# Fitting a minibinder to an archaeal NifU domain

How can a small protein cover a surface where oily side chains lie among charged ones? Burying nonpolar groups favors association, but taking water away from a charge is costly unless a polar partner replaces it. A largely helical site on the archaeal NIF system FeS cluster assembly NifU C-terminal domain-containing protein poses this problem.

The target sequence: MDDDILEQYRREAAAAMEVEAQRRIAESSDLELDERLRNTSLYEIEDLVPALLARLGQVRAALDGHGGGIAVTSSEQKEDGLHLVLDLTGACLSCGAAPGTLQGVKDDLENDDEIAKISFCASLLDTFDDLGREFILAHGQVDFV

The starting minibinder, 77 residues long: QTIRIEHLDLKALFFLTPYLLAFKRMVARRIRDEEGEWIEVVLDNGMRVYLKISGLSEEDKEKVIRLIKKMATEFPQ

Predicted structure:
Amino acid sequence: MDDDILEQYRREAAAAMEVEAQRRIAESSDLELDERLRNTSLYEIEDLVPALLARLGQVRAALDGHGGGIAVTSSEQKEDGLHLVLDLTGACLSCGAAPGTLQGVKDDLENDDEIAKISFCASLLDTFDDLGREFILAHGQVDFV
Amino acid sequence: QTIRIEHLDLKALFFLTPYLLAFKRMVARRIRDEEGEWIEVVLDNGMRVYLKISGLSEEDKEKVIRLIKKMATEFPQ
């Protein structure tokens, strides 16, 4: 498969949908709090979840829209930064879009200088149906632990 | 607004799904035109997404349909 053609279509779809995604994030979040959390070191924050959500891009609209969320199951500081193991929460974890959401969360969070690695609980695979597991294992670049 | 994905495969669909999930409601249906067979997805802000499925194997087409059916509010037929 030609990755350049795929990336072009992905960019066009993202651009067309980004305005609506940002509008929905603004409706569901406190933008001033998010800005403060983005500018606060993760090492100084007791409850990481709001700070991680503030660092998410468009994938946050998907989480907010379906009552989904994230949880931190472990946090370890290593020489290269934080290594976090996350879980997804919410009623729509079994929907077909959840596997792509994991990739979006990993990609957005690993852009942060303090986060070295995002992994997900292996038990999340048990919540996917066969199609969802196939999608994430075949196309995702996501680690399960 | 209208988005057309003419070179759909399962990988492209994988990356598109989080964007579709930003919308709480979507109505999907299969359509045919002179260029092939598509799934039309109408999102709750009026945006339309057309996913070309006539170039897919029957197995991949069924996977696309199953995925859209799980996300859509309505997917008749």
């Amino acid at each position: 498969m030609d990755d350049d053609i795929l990336e072009q279509y992905r960019r066009e779809a993202a651009a067309a949908m980004e305005v609506e995604a940002q509008r929905r994030i603004a409706e569901s979040s406190d933008l001033e709090l998010d800005e403060r959390l983005r500018n606060t070191s993760l090492y100084e924050i007791e409850d990481l979840v709001p700070a991680l959500l503030a660092r998410l891009g468009q994938v946050r609209a998907a989480l907010d829209g379906h009552g989904g969320g994230i949880a931190v199951t472990s946090s370890e500081q290593k020489e290269d930064g934080l290594h976090l193991v996350l879980d997804l929460t919410g009623a729509c974890l079994s929907c077909g879009a959840a596997p792509g959401t994991l990739q979006g969360v990993k990609d957005d969070l690993e852009n942060d200088d303090e986060i070295a690695k995002i992994s997900f609980c292996a038990s999340l695979l048990d919540t996917f149906d066969d199609l969802g597991r196939e999608f994430i294992l075949a196309h995702g670049q996501v680690d399960f632990v | 607004q209208t988005i057309r994905i003419e070179h759909l495969d399962l990988k492209a669909l994988f990356f598109l799904t989080p964007y579709l999930l930003a919308f709480k409601r979507m109505v999907a249906r299969r359509i045919r035109d002179e260029e092939g067979e598509w799934i039309e997805v109408v999102l709750d802000n009026g945006m339309r997404v057309y996913l070309k499925i006539s170039g897919l194997s029957e197995e991949d087409k069924e996977k696309v349909i199953r995925l859209i059916k799980k996300m859509a509010t309505e997917f008749p037929q």

All structures and binding outcomes described here are computed, and none is measured. Each mutant is made from the running best and compared with it.

## A22I

What happens when Ala22, in the binder's first helix, becomes isoleucine? Predicted affinity is far higher. Alanine touches target Ala61 and makes a backbone hydrogen bond to target Arg24. Isoleucine lacks that bond here, but keeps Ala61 and also reaches target Met17 and Ala21, probably filling nonpolar space that a methyl group leaves open. Elsewhere, hydrogen bonds form from binder Glu6 to target Tyr9 and from binder Asp9 to target Met1. This mutant becomes the running best.

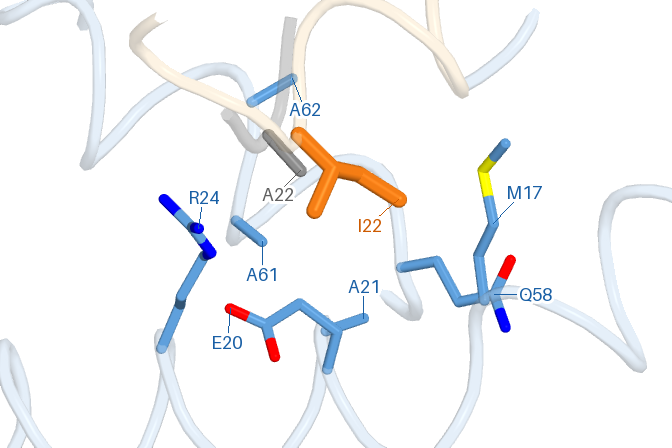
A22I, with the old side chain in gray, the new one in orange, and target residues including Met17, Ala21 and Ala61 in blue. Each close-up shows one of several predicted models, with close polar atoms joined by dashes; the description keeps to bonds found in a majority of the models.

## L21A/I22A/K24P

And if helix positions 21 and 22 both become alanine, with proline replacing Lys24 in the following loop? The mutant scores below the running best. Position 22 gives up target Met17 and Ala21, position 21 trades packing against target His66 and Ala97 for Ala62, and the proline only grazes the target. Undoing A22I is a likely cause, though the three effects cannot be separated.

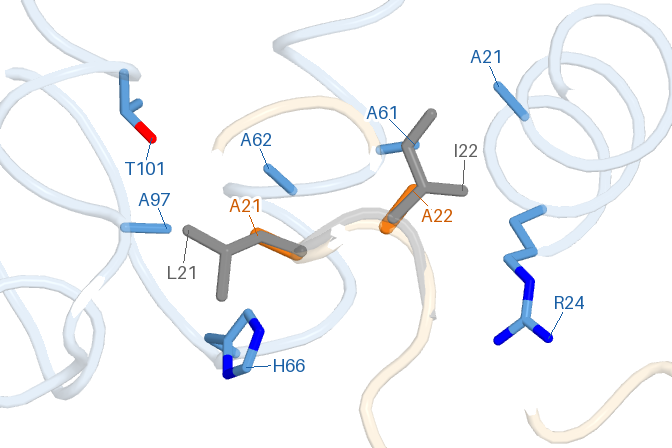
I22A and L21A beside target Ala21, Ala61, Ala62 and His66.

## F15H

How does histidine compare with Phe15 in the first helix? Predicted affinity is about the same. Either ring lies against target Leu6 and Arg10, and histidine adds a hydrogen bond to Arg10. That bond may only repay the cost of taking a polar ring out of water. The running best keeps phenylalanine.

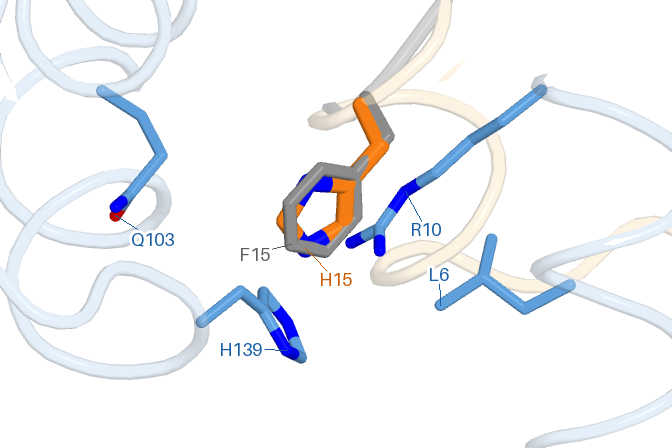
F15H with target Leu6, Arg10, Gln103 and His139.

## D9N

What follows when Asp9, in a binder loop, becomes neutral asparagine? The prediction hardly moves, and the substitution is not kept. Aspartate hydrogen-bonds to the backbone of target Met1, whereas asparagine finds no lasting partner. A bond to a chain end, which is often mobile, may be worth little.

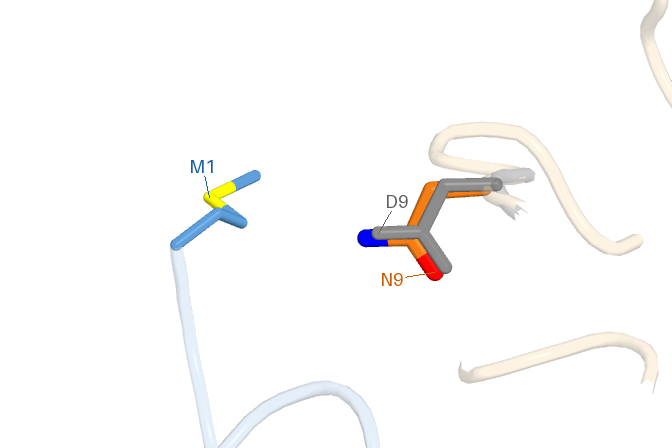
D9N near target Met1.

## K24I

Does isoleucine suit the loop position held by Lys24? It is predicted to weaken binding. Both side chains touch target Gly65, so the local contacts do not explain the result. Farther away, binder Glu6 loses its backbone hydrogen bond to target Tyr9, and binder Arg66 its salt bridge to target Asp130.

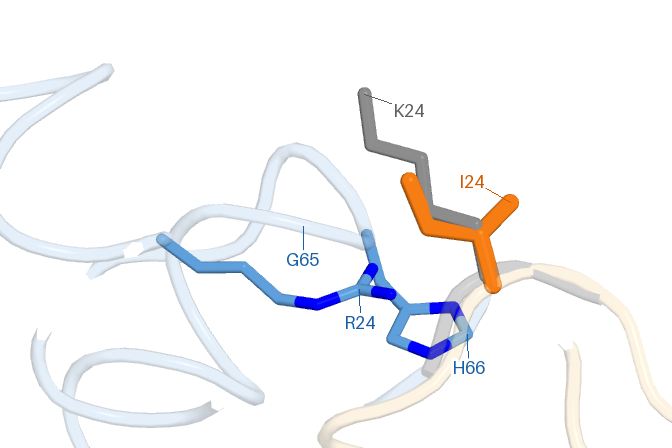
K24I alongside target Arg24, Gly65 and His66.

## E6A/F23M

What about two loop substitutions, alanine for Glu6 and methionine for Phe23? The modelled interface improves, and both carry forward. Position 6 keeps its hydrogen bond to target Tyr9, which needs only the binder's backbone. Position 23 releases target Met17 but stays against Glu20. Meanwhile, binder Phe15 reaches target Gln103 and binder Leu16 meets target Tyr9. Removing a negative charge near an acidic target may help, as may a more flexible side chain, but neither is tested alone.

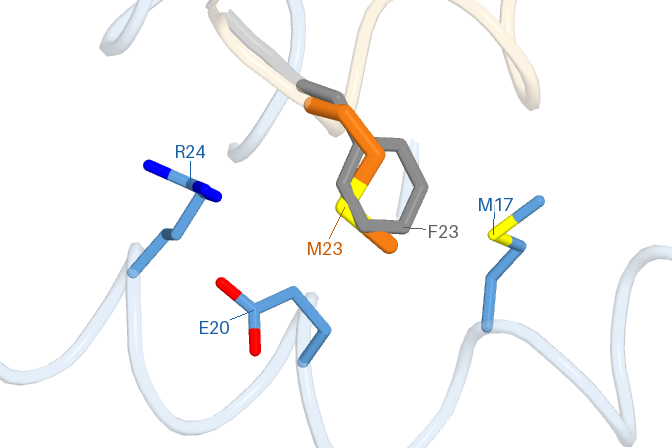
F23M with target Met17, Glu20 and Arg24.

## L13F/D44Q

Suppose Leu13 in the first helix becomes phenylalanine and Asp44 in the third strand becomes glutamine: what then? The pair comes out behind in the prediction. The new ring touches target Phe135, just as leucine does. Glutamine removes a negative charge close to target Glu20, but also forfeits the salt bridge to target Arg24. That attraction may outweigh the repulsion.

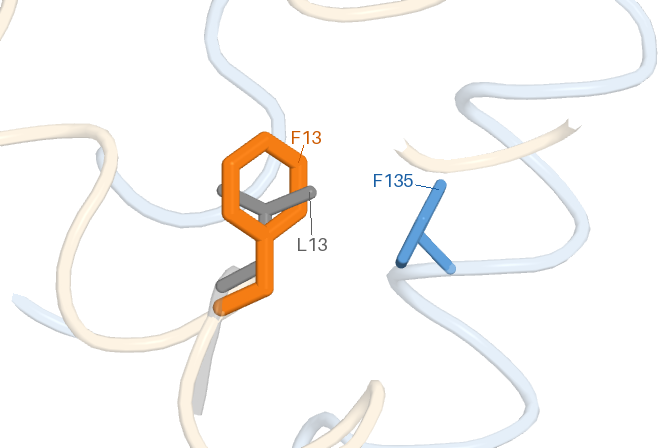
L13F next to target Phe135.

## I5W/F14P/F15V

How does the binder fare with tryptophan at strand position 5, and proline and valine at helix positions 14 and 15? Predicted affinity is lower. Tryptophan adds contact with target Ala13 and a hydrogen bond to Glu12, while valine loses target Gln103. Binder Phe14 normally nestles among target Pro99, Gly100, Gln103, Phe135, Ile136, His139 and Gly140, and proline retains only Phe135. Emptying this pocket, with a residue that also tends to disturb helices, plausibly costs the most.

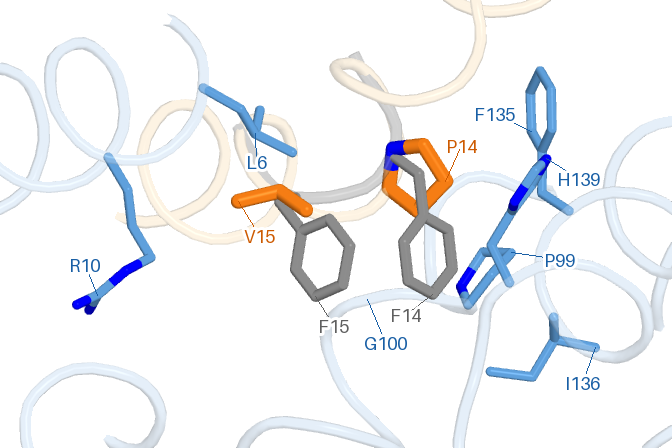
F14P and F15V among target Leu6, Arg10, Pro99, Phe135 and His139.

## Q1F/R66F

What does phenylalanine do in place of both the terminal Gln1 and Arg66 of the second helix? The modelled interface deteriorates sharply. Position 1 loses a marginal contact with target Ala16, and position 66 stays against target Leu131. Packing also lapses between binder Leu10 and target His139, and between binder Lys63 and target Glu134. Neither ring finds a new partner, and losing a positive charge near acidic target residues may add to the cost.

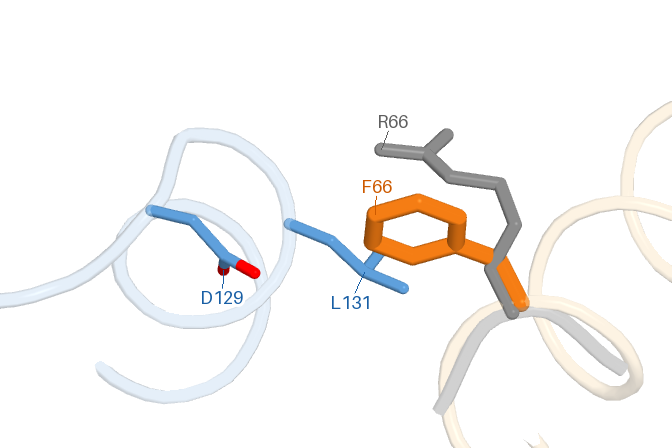
R66F beside target Asp129 and Leu131.

## A12Y/L16E

How does the first helix take tyrosine at position 12 and glutamate at 16? This mutant scores far below the running best. Binder Ala12 only brushes target Met1 and Leu6, and tyrosine leans on target Arg10 instead. Glutamate abandons leucine's contact with target Tyr9, and the preceding binder loop loses its hydrogen bonds to Tyr9 and Met1. A carboxylate is probably a poor substitute for leucine beside an aromatic ring, though tyrosine's bulk could also displace the loop.

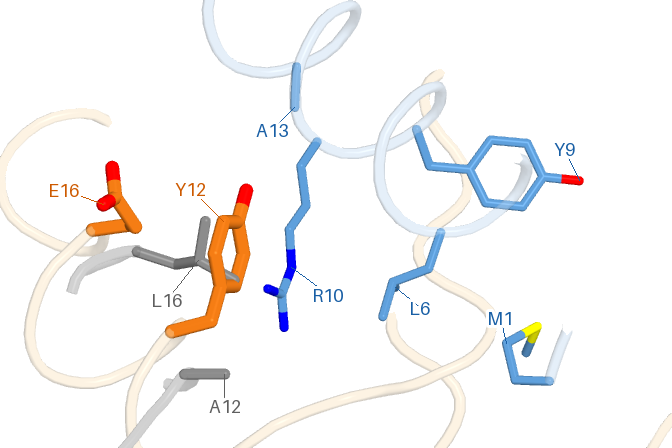
A12Y and L16E with target Met1, Leu6, Tyr9 and Arg10.

## D9V/L13Y

What comes of valine at loop position 9 together with tyrosine at helix position 13? They are predicted to weaken binding greatly. Valine loses aspartate's bond to target Met1, and tyrosine loses leucine's contact with target Phe135. Nearby, binder Phe14 slips from target Gly100 and Gln103. Since D9N sheds the Met1 bond without a clear penalty, disturbed packing around Phe135 seems the likelier explanation.

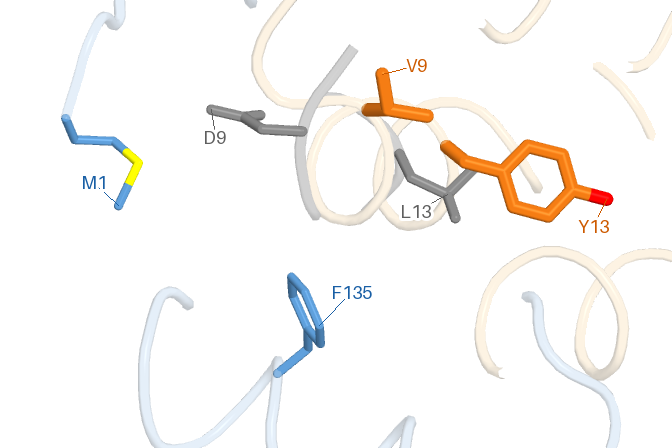
D9V and L13Y with target Met1 and Phe135.

## H7Q/I22L

What if loop residue His7 becomes glutamine and Ile22 becomes its isomer, leucine? Predicted affinity is much lower. Glutamine keeps the backbone hydrogen bond to target Tyr9 but no longer packs against it. Leucine keeps target Met17, Ala21 and Ala61, exchanging Glu20 for Ala62, and binder Leu13 leaves target Phe135. The lost ring or the altered branching could matter, but these modest shifts do not fully explain so large a drop.

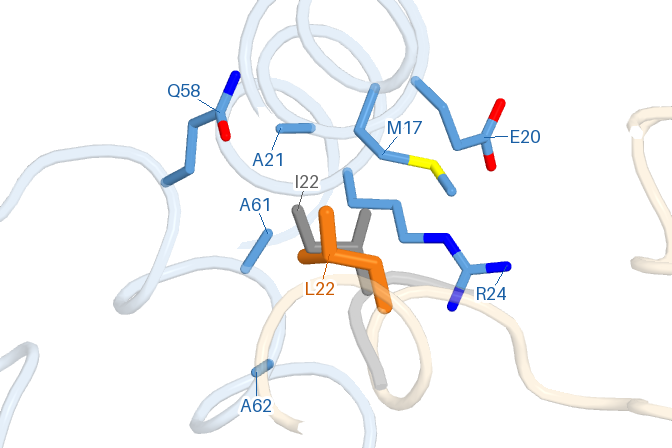
I22L among target Met17, Glu20, Ala21, Ala61 and Ala62.

## F15Y/I22V/M23F

Where do tyrosine at 15, valine at 22 and a return to phenylalanine at 23 leave the binder? It comes out far behind in the prediction. Tyrosine keeps target Leu6 but loses Arg10 and Gln103. Valine, a carbon shorter than isoleucine, no longer reaches target Met17, although binder Phe23 regains it. Looser packing at positions 15 and 22 may share the blame.

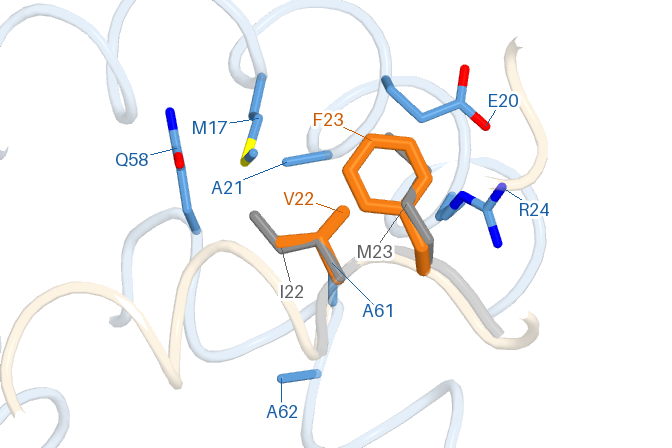
I22V and M23F near target Met17, Glu20, Ala21 and Ala61.

## F15H

With E6A/F23M now in place, what does histidine do at position 15? It again scores about level with the running best and is not adopted. It holds target Leu6 and Arg10, this time without the hydrogen bond, and drops Gln103. Either ring appears adequate here.

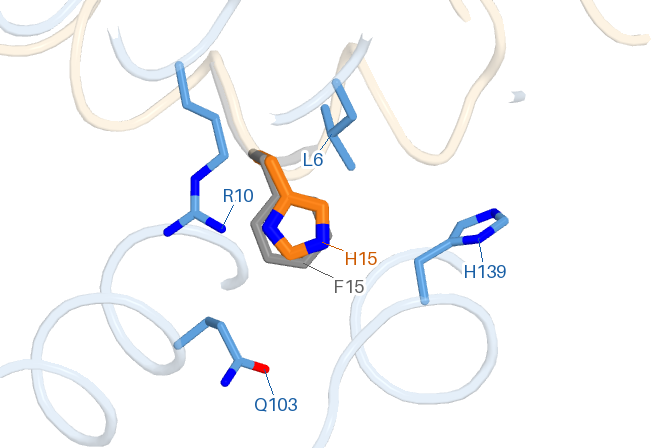
F15H beside target Leu6, Arg10, Gln103 and His139.

## H7M/K24W/M47L

What is the effect of methionine at loop position 7, tryptophan at loop position 24 and leucine at position 47 in the fourth strand? The modelled interface deteriorates severely. Methionine loses both histidine's packing and its backbone hydrogen bond with target Tyr9. Leucine keeps target Ala16 but loses Met17. Tryptophan rests against target Arg24 and removes lysine's like charge, a relief that apparently cannot offset the losses.

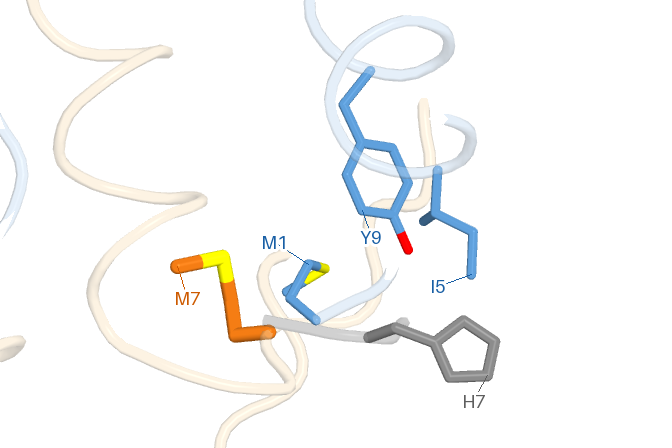
H7M with target Met1, Ile5 and Tyr9.

## A12L/F15H/L21A

How do leucine at 12, histidine at 15 and alanine at 21 combine along the first helix? They are predicted to strengthen binding, and all three enter the running best. Leucine settles against target Met1, Leu6 and Tyr9, a patch that alanine hardly reaches. Histidine keeps target Leu6 and Arg10. Binder Ala21 gives up packing with target His66 and Ala98 but preserves the backbone bond to His66, while binder Thr17 gains target Ala98 and Pro99. F15H alone is neutral, so the new leucine packing is an appealing explanation, though L21A may also help the helix settle.

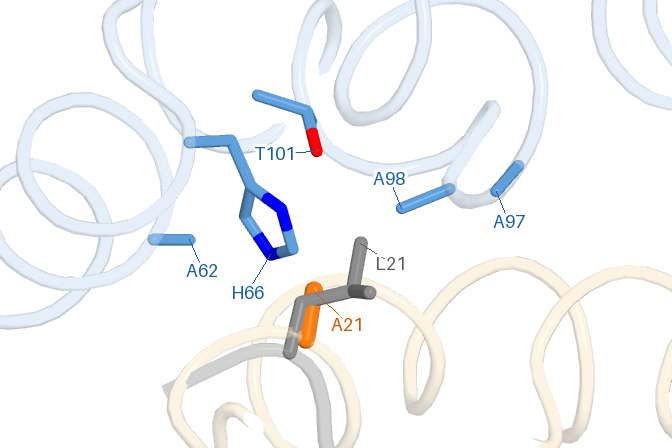
L21A near target Ala62, His66, Ala97 and Ala98.

## K11F/I22Q/R66V

What results from phenylalanine at 11, glutamine at 22 and valine at 66, all in binder helices? Predicted affinity falls steeply. Phenylalanine keeps lysine's contacts with target Leu6 and His139 but cannot form its salt bridge to Asp3. Glutamine loses target Met17 and Glu20 and puts a polar amide among alanines. Valine still touches target Leu131. Both the buried amide and the lost positive charges could contribute.

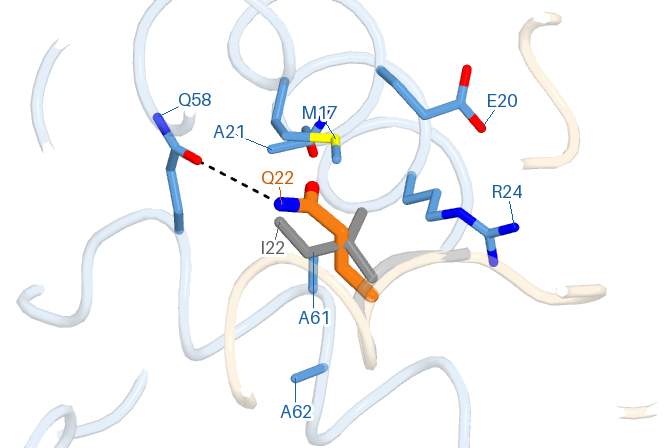
I22Q among target Met17, Ala21, Ala61 and Ala62.

## The resulting design

The best design overall combines A22I, E6A/F23M and A12L/F15H/L21A. Its predicted affinity is far higher than that of the starting design, and its interface is modelled with confidence.

Its sequence: QTIRIAHLDLKLLFHLTPYLAIMKRMVARRIRDEEGEWIEVVLDNGMRVYLKISGLSEEDKEKVIRLIKKMATEFPQ

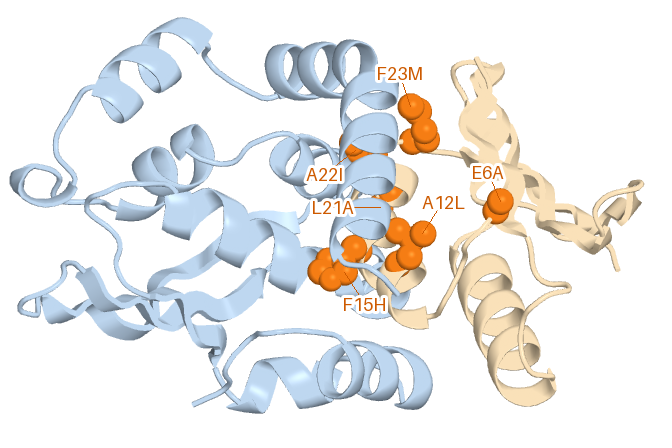
The whole final complex, with the target in pale blue, the binder in pale orange and side chains that differ from the start as orange spheres.

## What this target wants from a binder

The predictions favor a first helix with closely fitted nonpolar side chains. The clearest case is isoleucine at position 22, against target Met17, Ala21 and Ala61. Mutants that replace it with alanine, valine, leucine or glutamine all score lower, although each carries other substitutions. Binder Phe14 fills the pocket between target Pro99, Phe135 and His139, flanked by binder Leu10 and Leu13, while binder Leu12 covers target Leu6 and Tyr9. Position 15 accepts phenylalanine or histidine, and position 21 can be small because its hydrogen bond uses the backbone.

Around this core, the favored design keeps binder His7 beside target Tyr9, binder Met23 on target Glu20 and binder Met47 on target Met17. Binder Lys11, Lys63 and Lys70 pair with target Asp3, Glu134 and Asp129, respectively.

Mostly on the evidence of combined substitutions, the predictions argue against proline at 14, aromatic rings at 13, an acid at 16, and nonpolar replacements for Lys11, Lys24 or Arg66. They favor adding hydrophobic bulk where a nonpolar patch can receive it, while keeping positive charge along the target's acidic rim.